# Side-chain swaps in a nanobody against a Terribacillus YlmC/YmxH protein

The target is a YlmC/YmxH family sporulation protein from Terribacillus.

Target sequence: MTLTELQMKDIILMENGKKVGNVSDLEINEQNGHIAAIVVTLRGKTMGLFGKEEELVVPWHQIITIGTDVILIKSPEAVPAAEEEGK

Starting nanobody, numbered sequentially along the chain: QVQLVETGGGLVQAGGSLRLSCAASGSTSGILSMGWFRQAPGKEREFVATIKWVGGRTYYADSVKGRFTISRDNGKNMVYLQMHSLKPEDTAIYYCAATKFDPYSDDNMTVYWGQGTQVTVSS

Predicted structure:
Amino acid sequence: MTLTELQMKDIILMENGKKVGNVSDLEINEQNGHIAAIVVTLRGKTMGLFGKEEELVVPWHQIITIGTDVILIKSPEAVPAAEEEGK
Amino acid sequence: QVQLVETGGGLVQAGGSLRLSCAASGSTSGILSMGWFRQAPGKEREFVATIKWVGGRTYYADSVKGRFTISRDNGKNMVYLQMHSLKPEDTAIYYCAATKFDPYSDDNMTVYWGQGTQVTVSS
Repeated sequence: MTLTELQMKDIILMENGKKVGNVSDLEINEQNGHIAAIVVTLRGKTMGLFGKEEELVVPWHQIITIGTDVILIKSPEAVPAAEEEGK
Repeated sequence: QVQLVETGGGLVQAGGSLRLSCAASGSTSGILSMGWFRQAPGKEREFVATIKWVGGRTYYADSVKGRFTISRDNGKNMVYLQMHSLKPEDTAIYYCAATKFDPYSDDNMTVYWGQGTQVTVSS
């Protein structure tokens, strides 16, 4: 798979089924050459505050599936399970 | 829920320098960026500077480029605004802001604001 093919895929958030954006960059582990994370440009601008797109860094282990047309990811915010319990 | 606390504001002469600090606490995982906005009396809140949490890229309003530097403390949820060559028109309340990933919002993000710190530049 080429980088261009990866960037063409829709990134879908598992928690709500929404497209969150496209791959804009990669984080590479320079010691072994593996992809450590994908960088996703988010769609939308909350109240237009910054007028700029925000980026989400998704560690490789939060990628559920890389399909033909879709990359399915988990939210990075789910990591602190104990704090989520306090809801 | 993210709490932001600004410090470092005050009175300074034109041409002077100040350093603002912002501490983030609470549920800080998922912060995408932090930055500074300011609001002068009778004006709308305006963008000053932002720093991306991953990669550390910085962005500035044209009015402050070359005079202000935003930075973050490595390993802490601290952001700084170093201000040099201050002008009377920089007088404002300076607000820290943080953007956090929020899968339950329509835009997949939520913005948190601090209470603000006054910066006054006298001529």

All structures and binding effects described here come from computation rather than experiment.

## Val111Tyr

According to the model, Val111Tyr likely enhances binding. In the binder's CDR3 loop, valine rests against target Thr46 and Leu49, whereas tyrosine lies against Gly48 and Leu49. Its flat ring may suit the backbone that glycine leaves exposed. Although binder Thr99 loses a hydrogen bond to target Glu54, this variant becomes the current lead.

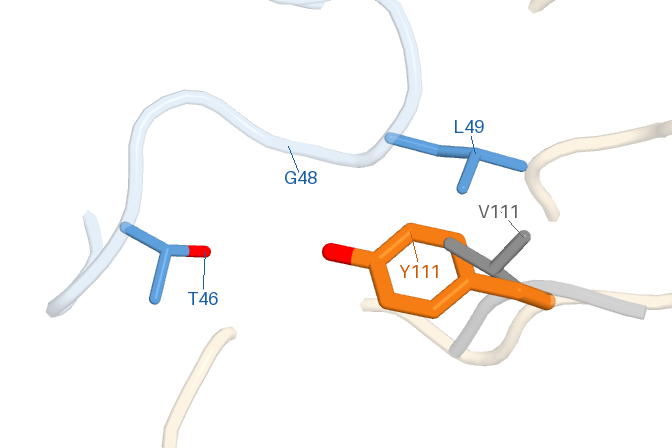
Val111Tyr, with the old side chain gray, the new one orange, and target Thr46, Gly48 and Leu49 blue. Each close-up shows one of several predicted models, with close polar atoms joined by dashes; some don't hold up in repeat predictions, and the text doesn't count them.

## Phe101Arg + Tyr111Leu

Predicted binding after Phe101Arg + Tyr111Leu is sharply reduced. In the current lead, these CDR3 rings cover target Leu42 and Leu56, and Gly48 and Leu49, respectively. The variant cannot be placed reliably on the target. Burying a charge among leucines is plausibly costly, but this pair does not separate the two swaps.

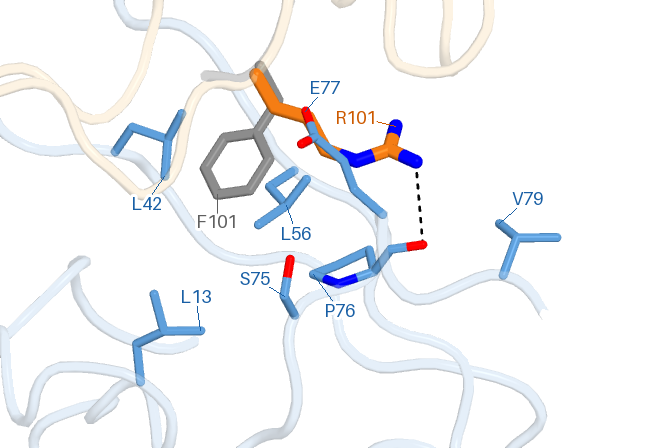
Phe101Arg with target Leu13, Leu42, Leu56 and Pro76.

## Ser29Arg

With Ser29Arg, the binder is predicted to hold the target about as firmly. This CDR1 position trades contact with target Ala78 for a salt bridge to Glu77. Competition from water may cancel the charge pair's benefit. The swap is not kept.

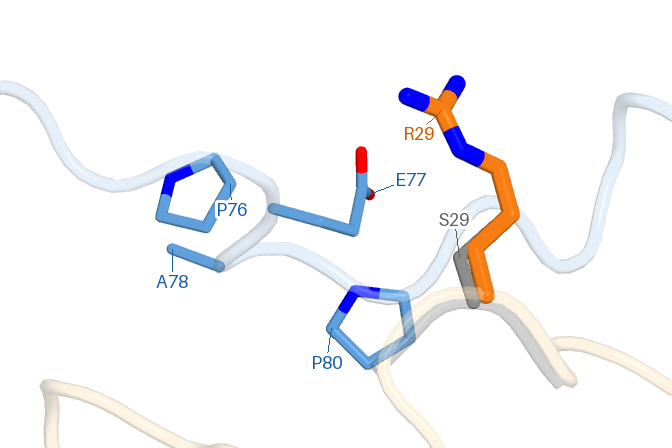
Ser29Arg with target Pro76, Glu77, Ala78 and Pro80.

## Ser33His + Lys52Gln

The model indicates that Ser33His + Lys52Gln likely diminishes binding. Histidine in CDR1 preserves serine's contact with target Phe50 and hydrogen bond to Glu54. In CDR2, glutamine replaces lysine's salt bridge to target Glu54 with a hydrogen bond to Glu55. Either the lost charge or histidine's bulk could be responsible, and neither swap is retained.

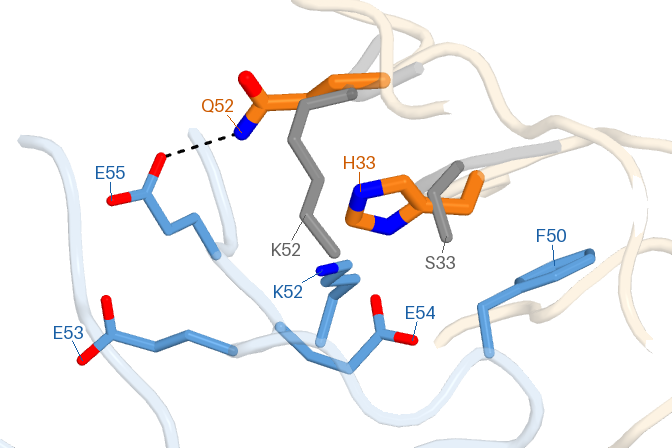
Ser33His + Lys52Gln with target Phe50, Glu54 and Glu55.

## Ser27Arg + Gly35Phe

Modelled binding after Ser27Arg + Gly35Phe, both in CDR1, is reduced. Arg27 only grazes target Glu83. Gly35 lightly touches target Phe50, but its replacement meets Met47, and the binder shifts so that its Ser33, Phe37 and Thr50 lose Phe50. The added ring may crowd that pocket. Both swaps are dropped.

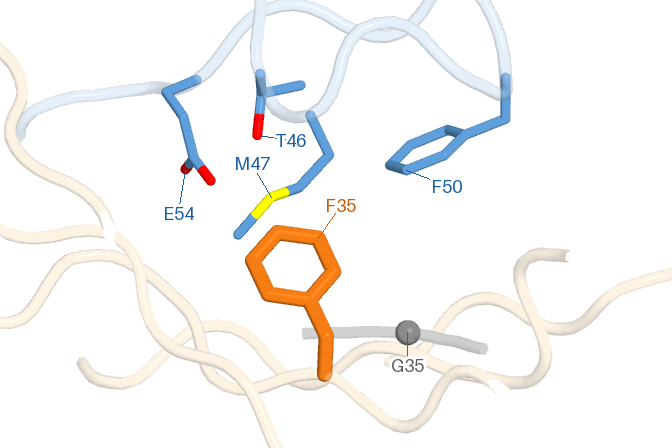
Gly35Phe with target Thr46, Met47, Phe50 and Glu54.

## Leu32Glu

With Leu32Glu, the binder is expected to hold the target far less firmly. The CDR1 leucine sits against target Glu54 and Leu56, while the variant has no dependable binding geometry. Glutamate probably sacrifices hydrophobic contact and repels Glu54. Leucine stays.

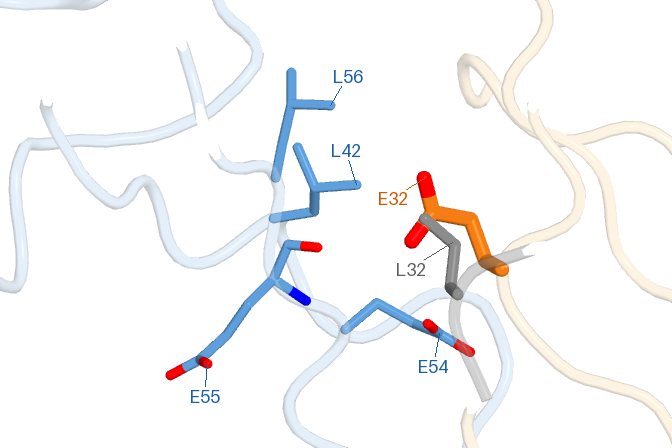
Leu32Glu with target Leu42, Glu54, Glu55 and Leu56.

## Arg57Asn + Tyr111Met

By the model's estimate, Arg57Asn + Tyr111Met likely weakens binding. Neither residue at CDR2 position 57 makes a steady target contact. Met111 keeps target Leu49 but loses Gly48, which points toward the missing ring, although an indirect effect of Asn57 remains possible. The current lead stands.

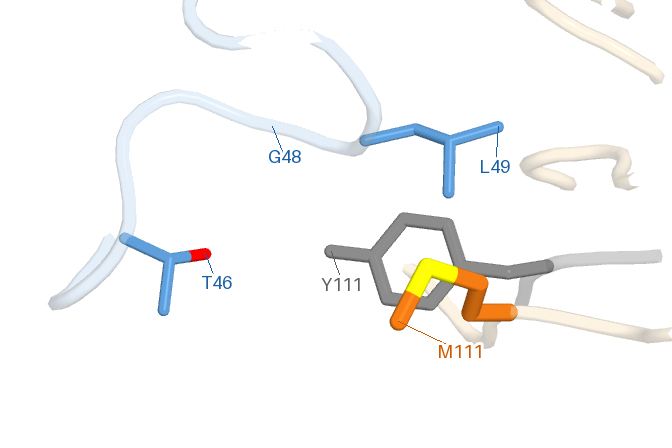
Tyr111Met with target Thr46, Gly48 and Leu49.

## Ala98Val

Computed binding after Ala98Val is essentially unchanged. The CDR3 alanine only brushes target Leu49 and Phe50, and valine makes no lasting contact, so little appears to be at stake. Alanine is retained.

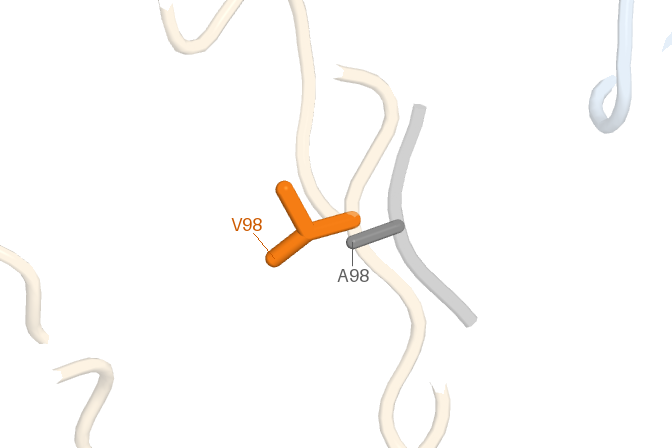
Ala98Val, with no target residue close enough to draw.

## Met109Val

With Met109Val, the binder is predicted to grip less firmly. Methionine in CDR3 lies against target Glu54, whereas valine scarcely reaches Glu54 or Leu42. The branched side chain is probably too short, and it is not adopted.

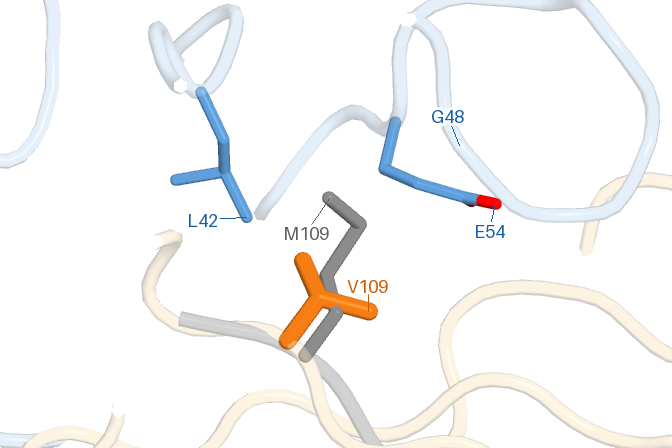
Met109Val with target Leu42, Gly48 and Glu54.

## Met109Gln

The model suggests that Met109Gln likely enhances binding. Glutamine keeps the contact with target Glu54, offering similar reach and a polar tip that may better suit an acidic neighbour. Binder Phe101 gains target Pro76, and binder Asn108 loses its hydrogen bond to target Lys18. Both changes also accompany valine, so the contacts do not fully explain the gain. Gln109 joins Tyr111 in the current lead.

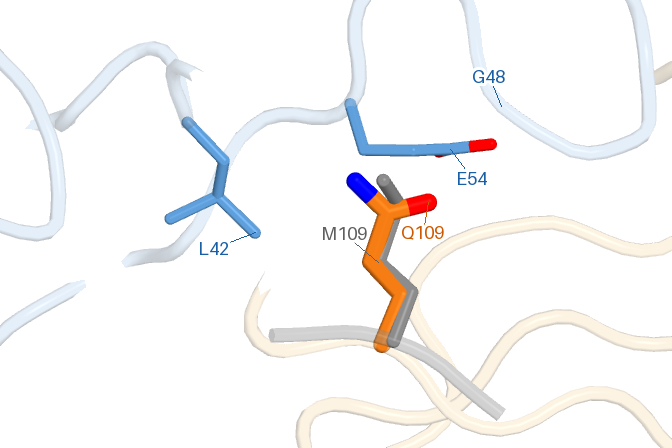
Met109Gln with target Leu42, Gly48 and Glu54.

## Gly35Met + Val54Tyr

Predicted binding after Gly35Met + Val54Tyr is reduced. Tyrosine in CDR2 keeps valine's contacts, adds target Glu27 and hydrogen-bonds to Asp25. Met35, however, meets target Thr46 and Met47, the binder shifts, and its Phe37 loses target Leu49 and Phe50. The resemblance to the Gly35Phe variant suggests crowding at position 35, though neither variant isolates it. The pair is dropped.

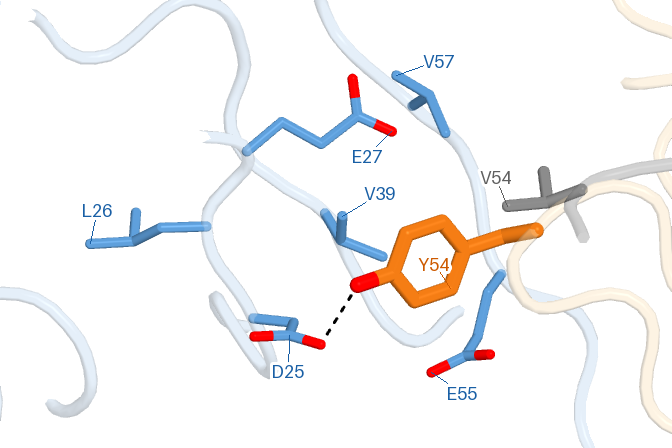
Val54Tyr with target Asp25, Glu27, Val39, Glu55 and Val57.

## Met34Glu + Tyr111Lys

With Met34Glu + Tyr111Lys, the modelled binder holds the target less firmly. CDR1 position 34 only skims target Phe50 before and after. Lys111 retains target Leu49 but loses Gly48. The missing ring may matter, as may a charge at position 34, which usually faces the nanobody core. Neither swap is kept.

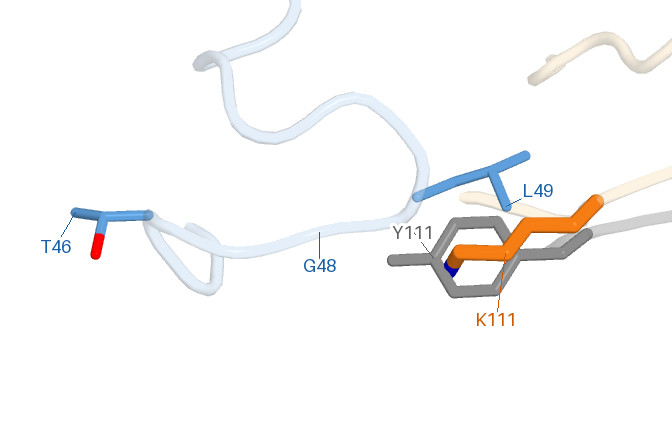
Tyr111Lys with target Thr46, Gly48 and Leu49.

## Asp102Asn

According to the model, Asp102Asn likely has little effect on binding. The CDR3 aspartate has no stable target partner, and asparagine only grazes target Glu77, so this charge seems unimportant. The current lead is unchanged.

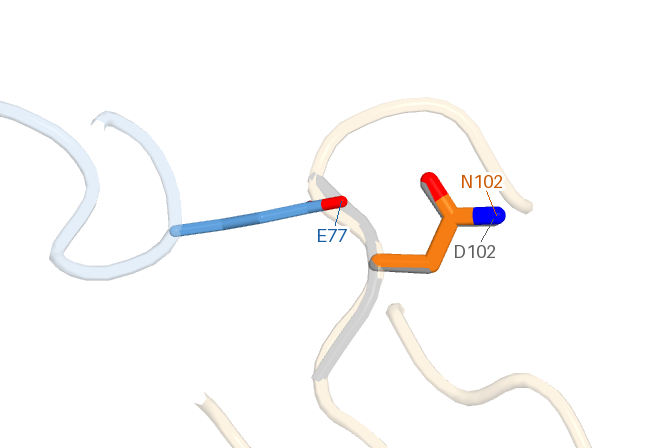
Asp102Asn with target Glu77.

## Val54Leu

Expected binding after Val54Leu is about the same. Both side chains rest on target Val39, Glu55 and Val57, so the extra carbon reaches no new partner. Valine stays.

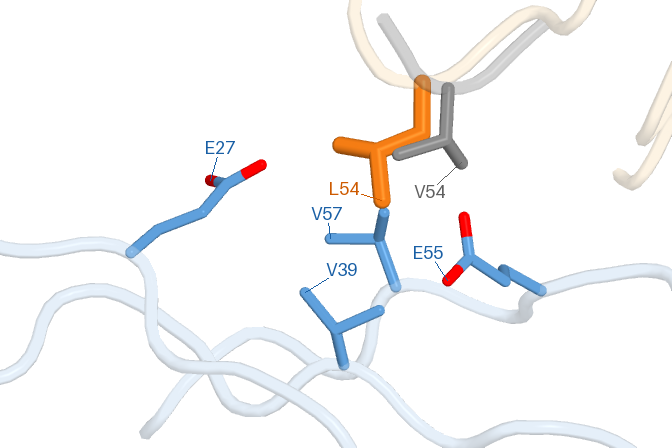
Val54Leu with target Glu27, Val39, Glu55 and Val57.

## Tyr111Leu

With Tyr111Leu alone, the binder is predicted to hold less firmly. Leucine contacts target Thr46 and Met47 instead of Gly48 and Leu49, supporting a preference for the ring, which is retained. The decline is smaller than with Phe101Arg + Tyr111Leu, suggesting that Arg101 carries its own cost, although those variants also differ at position 109.

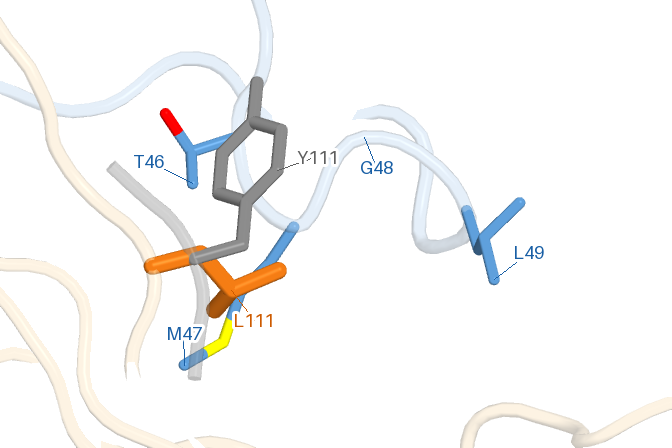
Tyr111Leu with target Thr46, Met47, Gly48 and Leu49.

## Thr50Ile + Asp106Tyr

The model indicates that Thr50Ile + Asp106Tyr likely diminishes binding greatly. Isoleucine in CDR2 keeps threonine's contact with target Phe50. In CDR3, aspartate only brushes target Lys18, while tyrosine makes hydrogen bonds to Lys45 and, through backbone, to Lys18 and Arg43. However, binder Asp107 loses target Gly44 and the Lys45 backbone, and binder Ser33 loses target Phe50. These mixed changes explain neither the size of the decline nor which swap causes it. Both are discarded.

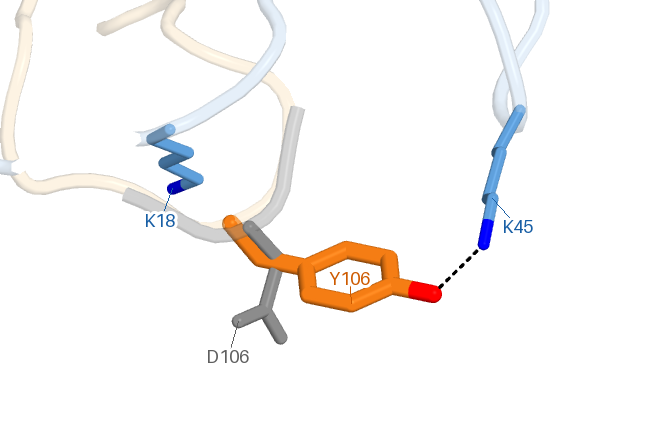
Asp106Tyr with target Lys18 and Lys45.

## Gly55Arg + Tyr59Asp

Predicted binding after Gly55Arg + Tyr59Asp, both in CDR2, is improved. Where glycine has no steady contact, Arg55 forms salt bridges with target Asp25, Glu27 and Glu55 and lies across Val39 and Val57. Asp59 keeps tyrosine's contact with target Lys52 and adds a salt bridge. The binder's own Lys52 trades its salt bridge with target Glu54 for a hydrogen bond to the Glu53 backbone. Both swaps complement local charge, so neither can take sole credit. Both enter the current lead.

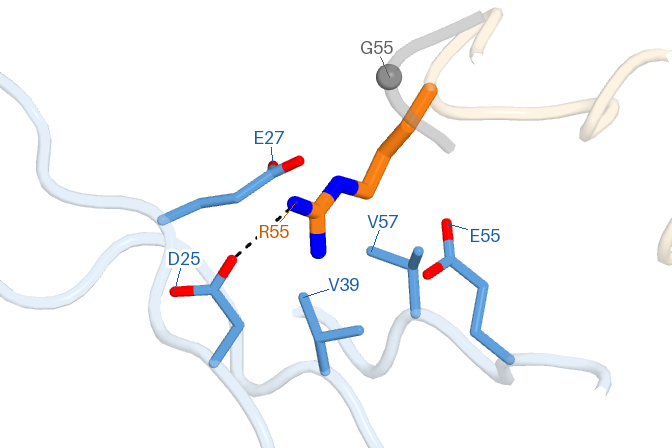
Gly55Arg with target Asp25, Glu27, Val39, Glu55 and Val57.

## Gly55Arg + Tyr59Asp + Met109Gln + Val111Tyr

The best design combines these four swaps. It is predicted to bind far better than the starting nanobody, with moderate confidence in the modelled interface.

Final sequence: QVQLVETGGGLVQAGGSLRLSCAASGSTSGILSMGWFRQAPGKEREFVATIKWVRGRTDYADSVKGRFTISRDNGKNMVYLQMHSLKPEDTAIYYCAATKFDPYSDDNQTYYWGQGTQVTVSS

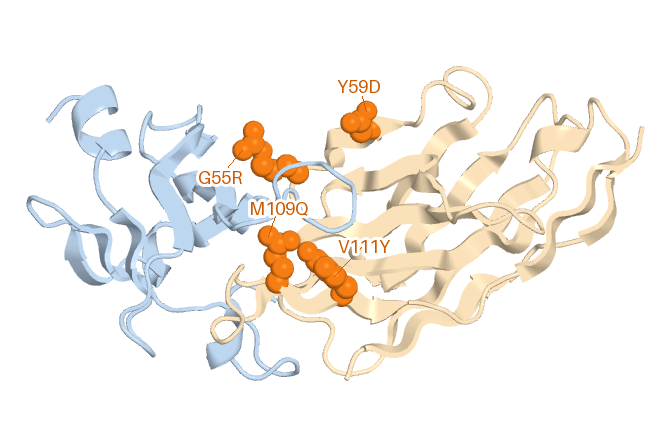
The final complex, with the target pale blue, the binder pale orange and the changed side chains as orange spheres.

The predictions favor hydrophobic cover over two target patches. Binder Phe37, Phe47, Thr50, Tyr111 and Trp113 surround the target's Gly48 to Phe50 loop, with tyrosine the best residue tried at 111. Binder Leu32 and Phe101 cover the region around target Leu56.

They also favor matched polar partners: arginine at binder position 55 for the acidic cluster, together with aspartate at 59 for target Lys52. Beside target Glu54, binder Ser33 supplies a hydrogen bond, and position 109 does best with long, polar glutamine.

The predictions argue against an acid at binder position 32, a short branched residue at 109 and removal of the ring at 111. Less certainly, because the evidence comes from paired swaps, they discourage bulk at 35, charge at 101, Ser33His + Lys52Gln and Thr50Ile + Asp106Tyr.